Scientist: The target is an opioid growth factor receptor-related protein from Halomonas: AFANDESLRMNHRHSLDVMLAFFGLMREEHHVQALPTLNMREHIWLKRGGHNHLRISRIIRSLHLCHQPALATAFQQAVIEIGTQQGVVSEQSVGYWRAVRLTAWHEARQ

The starting design is an 82-residue minibinder: SLSMKERFIKLILEFIKLVKKKNPKAYKKAMKLFKKYMKKIKKKSDDDDDDDDDDDDDSFLMLFDAEDEILDIVARELEKES

Structure prediction before any mutation:
Amino acid sequence: AFANDESLRMNHRHSLDVMLAFFGLMREEHHVQALPTLNMREHIWLKRGGHNHLRISRIIRSLHLCHQPALATAFQQAVIEIGTQQGVVSEQSVGYWRAVRLTAWHEARQ
Amino acid sequence: SLSMKERFIKLILEFIKLVKKKNPKAYKKAMKLFKKYMKKIKKKSDDDDDDDDDDDDDSFLMLFDAEDEILDIVARELEKES
Repeated sequence: AFANDESLRMNHRHSLDVMLAFFGLMREEHHVQALPTLNMREHIWLKRGGHNHLRISRIIRSLHLCHQPALATAFQQAVIEIGTQQGVVSEQSVGYWRAVRLTAWHEARQ
Repeated sequence: SLSMKERFIKLILEFIKLVKKKNPKAYKKAMKLFKKYMKKIKKKSDDDDDDDDDDDDDSFLMLFDAEDEILDIVARELEKES
């Protein structure tokens, strides 16, 4: 399983780093922060809504599913803080991001 | 140097290769999904009218969607073994 294979988890973390860069973010260990170049023109996830807000939920879920809960929590916290302070993300989107947990995904997948 | 999309494709393929030794069934499903998405991305990029950057964003997001689905299917298959 993912928990027993660091190669799989390491590869997933490298994929996360590419996704973070696309969003104008970066990672150091289990800490996610904004790049100095973060801006609303280029990083449209900072707007009120959109399909990228659903993709953010899926990233949080996938990190939990693949046994990286510390990163899942760090990414979740970062997008909420940055999205509300440097962007105009909606309360609805923040609510969806807060609600993402492995348990919730298991309940939805019967 | 590799573009962001090329880096992502390489990482997806590396992930699938790592799965092969652990679970051949999961590997087959992951490769099938990967090939399906690469077909969709190639079809979209064959539009020759515009050299604009909007298609690049869509292609990257399609790769994200591919990896998300691949991770989900692999995690499900690996859980069946435990």

How does it sit?

Colleague: Every structure and binding effect here is computed, not measured. The binder's first and third helices lie against a mostly helical site. Its M4, F8, F60 and F64 cover a hydrophobic patch around target V18, M19 and F22, while its D65 and D68 pair with target R58.

Scientist: The first trial makes M4→L and K22→R. The methionine packs against target V18, A21 and F22, and the lysine pairs with target D5. How well does this version bind?

Colleague: Probably better, so it becomes the current lead. Both residues keep the same partners. Leucine may fill the patch with less flexibility to lose, and arginine may suit the carboxylate better, but their effects aren't separated.

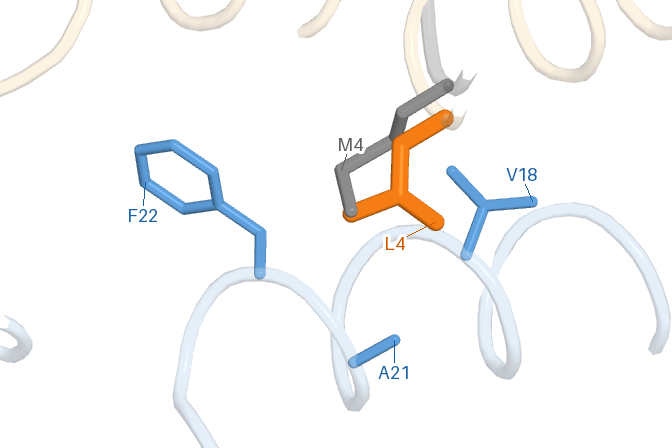
M4→L beside target V18, A21 and F22, with the old side chain gray, the new one orange and target residues blue. Throughout, dashed lines are the polar contacts of just the one model drawn; only those that persist from model to model count as bonds in the text.

Scientist: Take L11→K with E67→V. The leucine touches target H14 and hydrogen-bonds to target N11 through backbone, and the glutamate bonds to target S15. How does binding shift?

Colleague: Sharply downward, in the prediction. Both hydrogen bonds disappear, though the lysine still touches H14 and the valine meets target M19. A partly buried charge could be costly, as could a beta-branched residue within a helix.

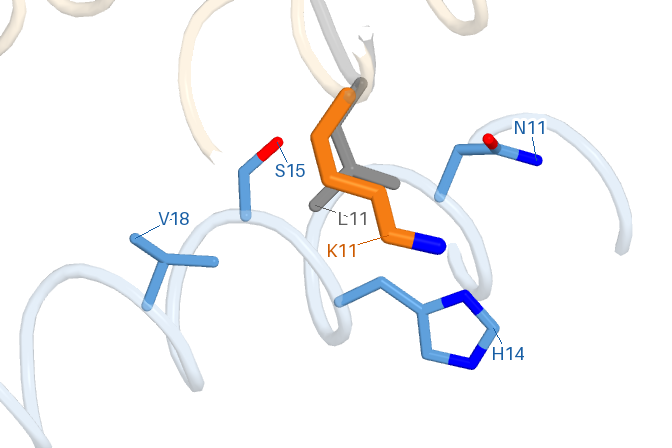
L11→K near target N11, H14, S15 and V18.

Scientist: Binder F15 rests on target F2, L8 and N11, and binder L61 on target F22 and R55. Would F15→L with L61→M beat the current lead?

Colleague: Probably not; they'd be even. The leucine only grazes L8 and N11, while the methionine keeps both partners. The full aromatic contact at binder position 15 seems dispensable here.

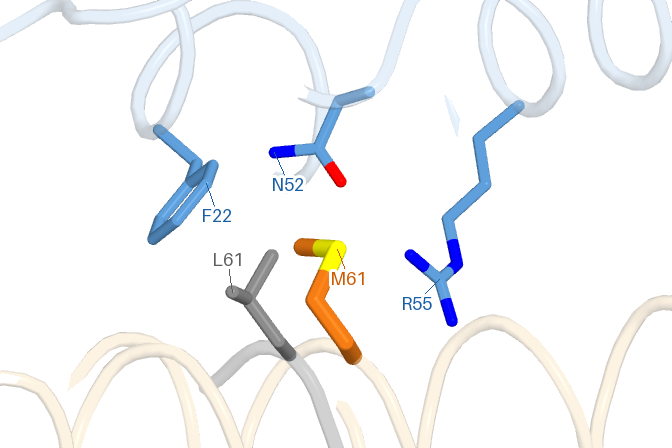
L61→M near target F22, N52 and R55.

Scientist: Binder F60 covers target V18 and F22, and binder R76 brushes target R109. Which way does affinity move with F60→W and R76→W?

Colleague: It is predicted to stay put. Each tryptophan keeps its predecessor's contacts, so the larger ring at 60 apparently fits without reaching anything new.

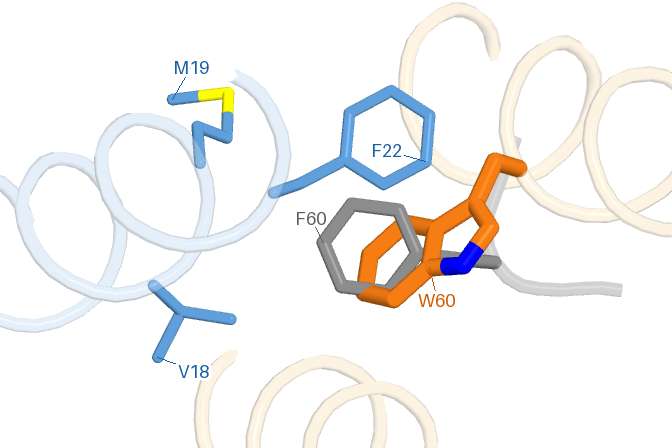
F60→W near target V18, M19 and F22.

Scientist: R22→V replaces the partner of target D5, and R76→Y the residue skimming target R109. How well does that bind?

Colleague: Probably about as well as the current lead. The valine hardly reaches D5, and the tyrosine has no lasting contact. The lost salt bridge may be worth little because water competes for it.

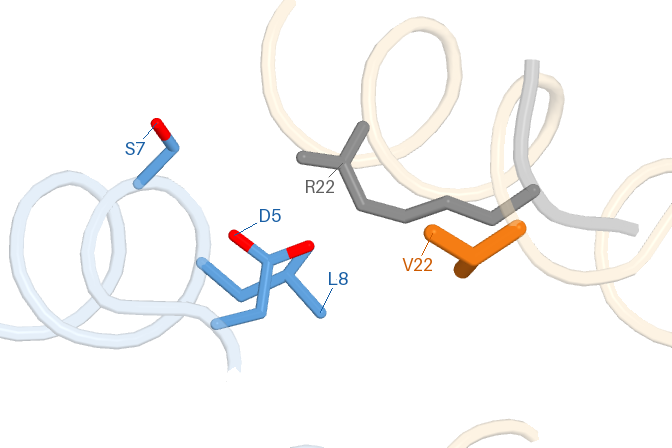
R22→V near target D5, S7 and L8.

Scientist: Binder R7 just reaches target V18, and D55, in the binder's loop, has no steady partner. Does binding shift with R7→F and D55→W?

Colleague: The modelled shift is downward. The phenylalanine settles on V18, but binder L4 loses target A21, and the tryptophan finds no partner. The new ring may disturb neighbouring packing, or an exposed tryptophan may be unfavorable.

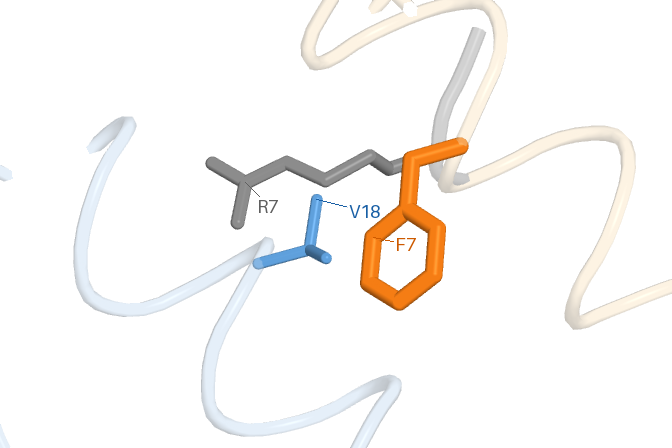
R7→F beside target V18.

Scientist: Consider D55→L with D56→A. Binder D55 is unengaged, while binder D56 touches target F22 and I44 and hydrogen-bonds to target N52. Would this outdo the current lead?

Colleague: A tie is expected. Neither new residue holds on to the target, which suggests those loop contacts contribute little.

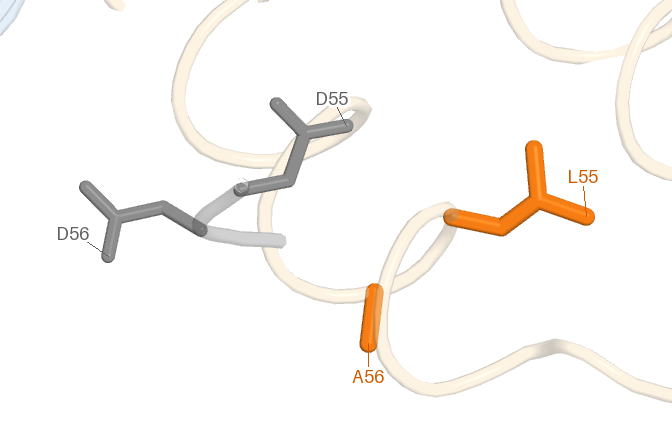
D55→L and D56→A, with the old binder laid onto the new pose and no target residue close enough to draw.

Scientist: L11→G changes the residue against target N11 and H14, and E79→A one with no stable contact. Where does affinity go?

Colleague: Far downward, by prediction. The glycine loses H14 and the hydrogen bond, barely meeting N11, and the alanine stays unengaged. Glycine is the likelier cause, since it removes packing and loosens helices.

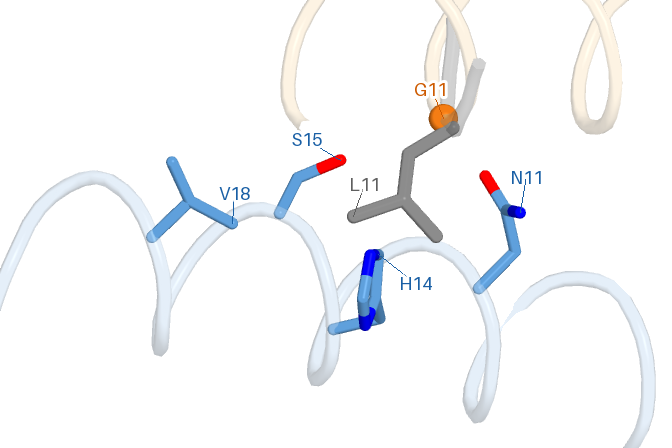
L11→G near target N11, H14, S15 and V18.

Scientist: What about F15→W, at the contact with target F2, L8 and N11, plus D55→F at the free loop position? How well does it bind?

Colleague: Probably less well. The tryptophan keeps L8 and N11 but loses F2, and binder L11 loses its hydrogen bond. The bulkier ring may nudge the helix. Still, the unpartnered phenylalanine could contribute, as both trials with an aromatic at binder position 55 fall short.

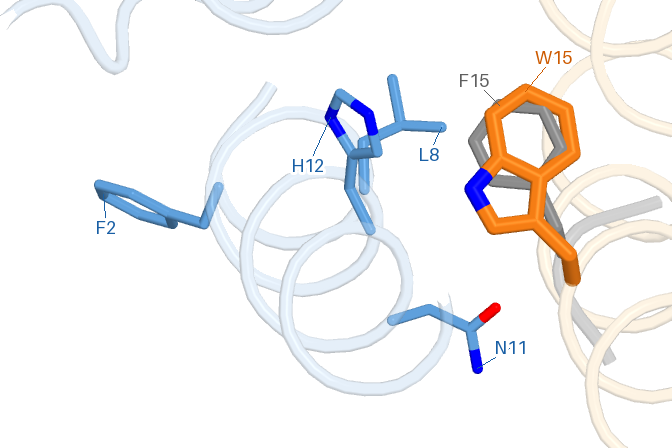
F15→W near target F2, L8, N11 and H12.

Scientist: D56→L alters the loop contact with target F22, I44 and N52, and F64→Y the ring on target M19, R55 and I59. How does binding respond?

Colleague: It is computed to weaken. The leucine disengages, while the tyrosine keeps the ring's partners and hydrogen-bonds to the backbone of target R58 and I59. Since losing the loop contacts was tolerated earlier, I suspect those bonds don't repay burying a hydroxyl.

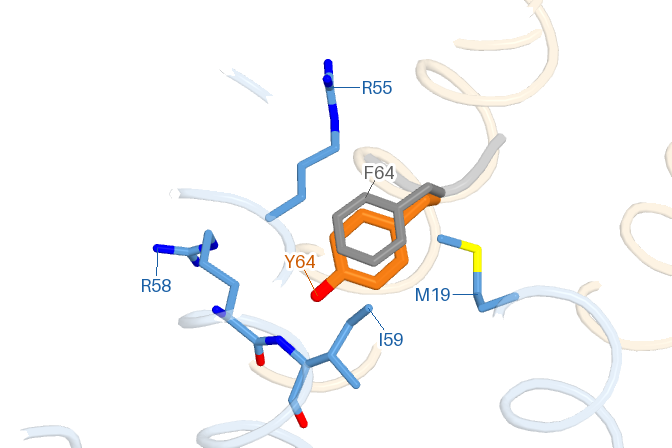
F64→Y among target M19, R55, R58 and I59.

Scientist: L11→F and E67→L revisit the residues bonded to target N11 and S15. Would they beat the current lead?

Colleague: Probably not; they'd be level. The phenylalanine packs against target H14 and V18, the leucine meets target M19, and binder F15 takes over the bond to N11. Set beside lysine and glycine, this suggests binder position 11 needs hydrophobic bulk. The bond to S15 looks optional.

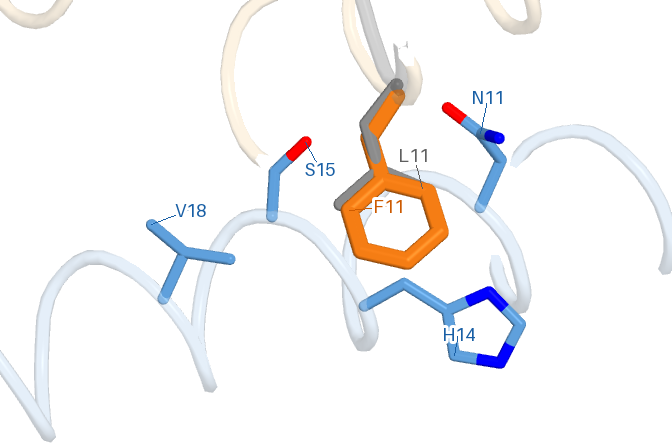
L11→F near target N11, H14, S15 and V18.

Scientist: Binder D57 lies against target F22, and binder D65 forms a salt bridge with target R55. Which way does affinity move with D57→G and D65→S?

Colleague: Nowhere, in the model. The glycine skims F22 and the serine has no steady partner, so this salt bridge also seems expendable.

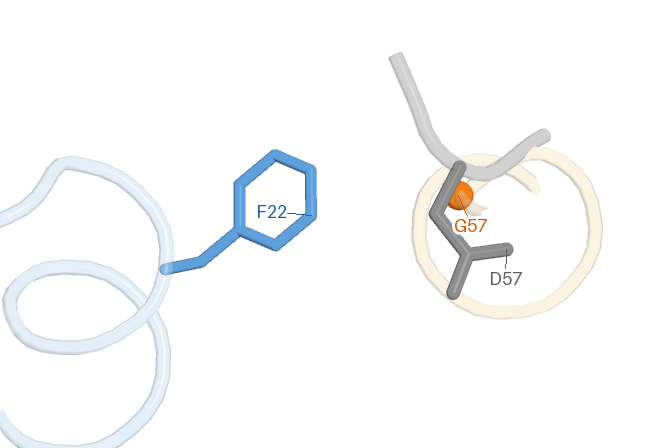
D57→G beside target F22.

Scientist: L4→M restores the original residue on target V18, A21 and F22, while L61→E changes the one on target F22 and R55. How well does that bind?

Colleague: Probably about the same. The methionine keeps its partners, and the glutamate adds a salt bridge with R55 and hydrogen bonds to target H51 and N52. These may only offset the cost of shedding water, or mask a loss from the methionine.

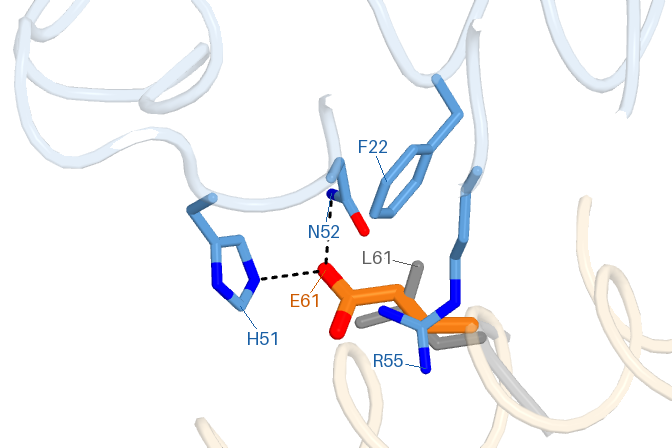
L61→E near target F22, H51, N52 and R55.

Scientist: D56→Y replaces the loop residue on target F22, I44 and N52, and E67→P the partner of target S15. Does binding shift?

Colleague: The prediction drops steeply, and no reliable pose emerges, so contacts can't explain it. Proline may break the third helix, though the tyrosine can't be cleared.

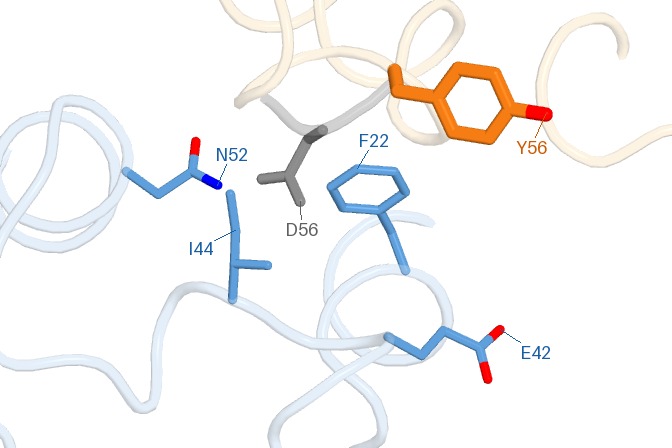
D56→Y, with the variant laid onto the earlier design's pose, near target F22, E42, I44 and N52.

Scientist: Suppose L61→E, at the contact with target F22 and R55, comes with L71→V, at the contact with target H12. Would that surpass the current lead?

Colleague: They'd most likely be even. The glutamate again engages target H51, N52 and R55, while the shorter valine only brushes H12 and nearby residues. Again, extra polar contacts bring no apparent net gain.

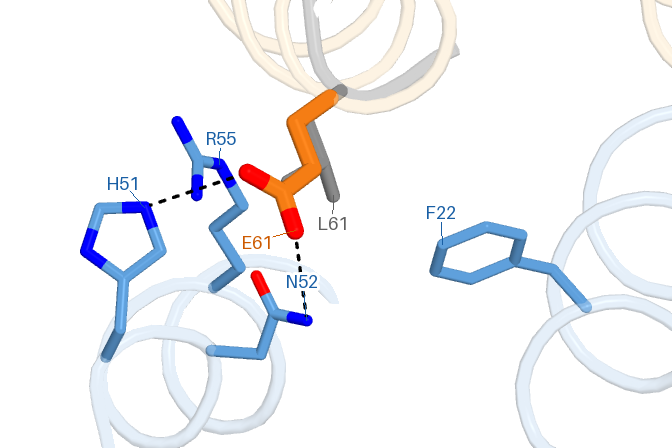
L61→E beside target F22, H51, N52 and R55.

Scientist: Binder F64 sits on target M19, R55 and I59, and binder A75 on target L65. Where does affinity go with F64→M and A75→M?

Colleague: Upward, in the prediction, making this the current lead. Binder M64 keeps M19 and R55 and trades I59 for target F22 and F23, while binder M75 reaches both L65 and target C66. Flexible hydrophobic chains may fit these surfaces more closely, though neither mutation can be credited alone.

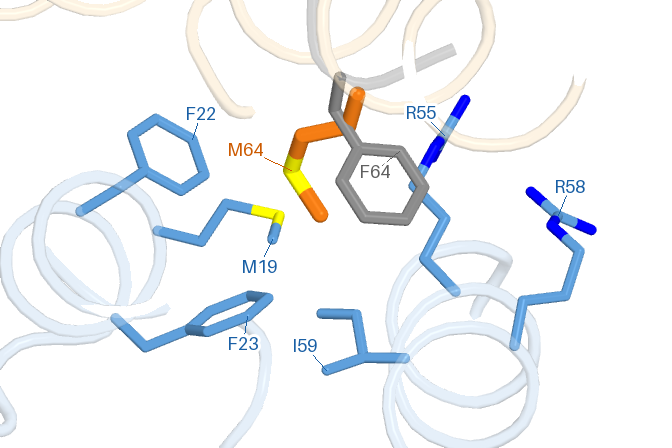
F64→M among target M19, F22, F23, R55, R58 and I59.

Scientist: Which design is best overall?

Colleague: That one, with a confidently predicted interface. It carries M4→L, K22→R, F64→M and A75→M: SLSLKERFIKLILEFIKLVKKRNPKAYKKAMKLFKKYMKKIKKKSDDDDDDDDDDDDDSFLMLMDAEDEILDIVMRELEKES

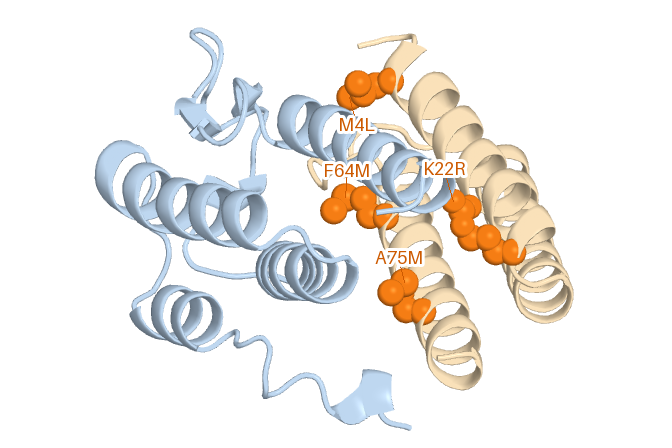
The final complex, with the target pale blue, the binder pale orange and side chains that differ from the start as orange spheres.

Scientist: So what does this target want from a binder?

Colleague: The predictions favor hydrophobic side chains at binder positions 4, 8, 60 and 64, covering target V18, M19, F22 and F23, although position 8 is never varied. They favor leucine or phenylalanine at binder position 11, against target H14, and the methionine pair at 64 and 75. Binder position 61 accepts hydrophobic or acidic residues, and the salt bridges to target D5 and R55 each look optional.

Because the mutations come in pairs, the warnings are inferences. The predictions argue against lysine or glycine at binder position 11, tryptophan at 15, aromatics at 55, tyrosine at 64 and proline within the third helix.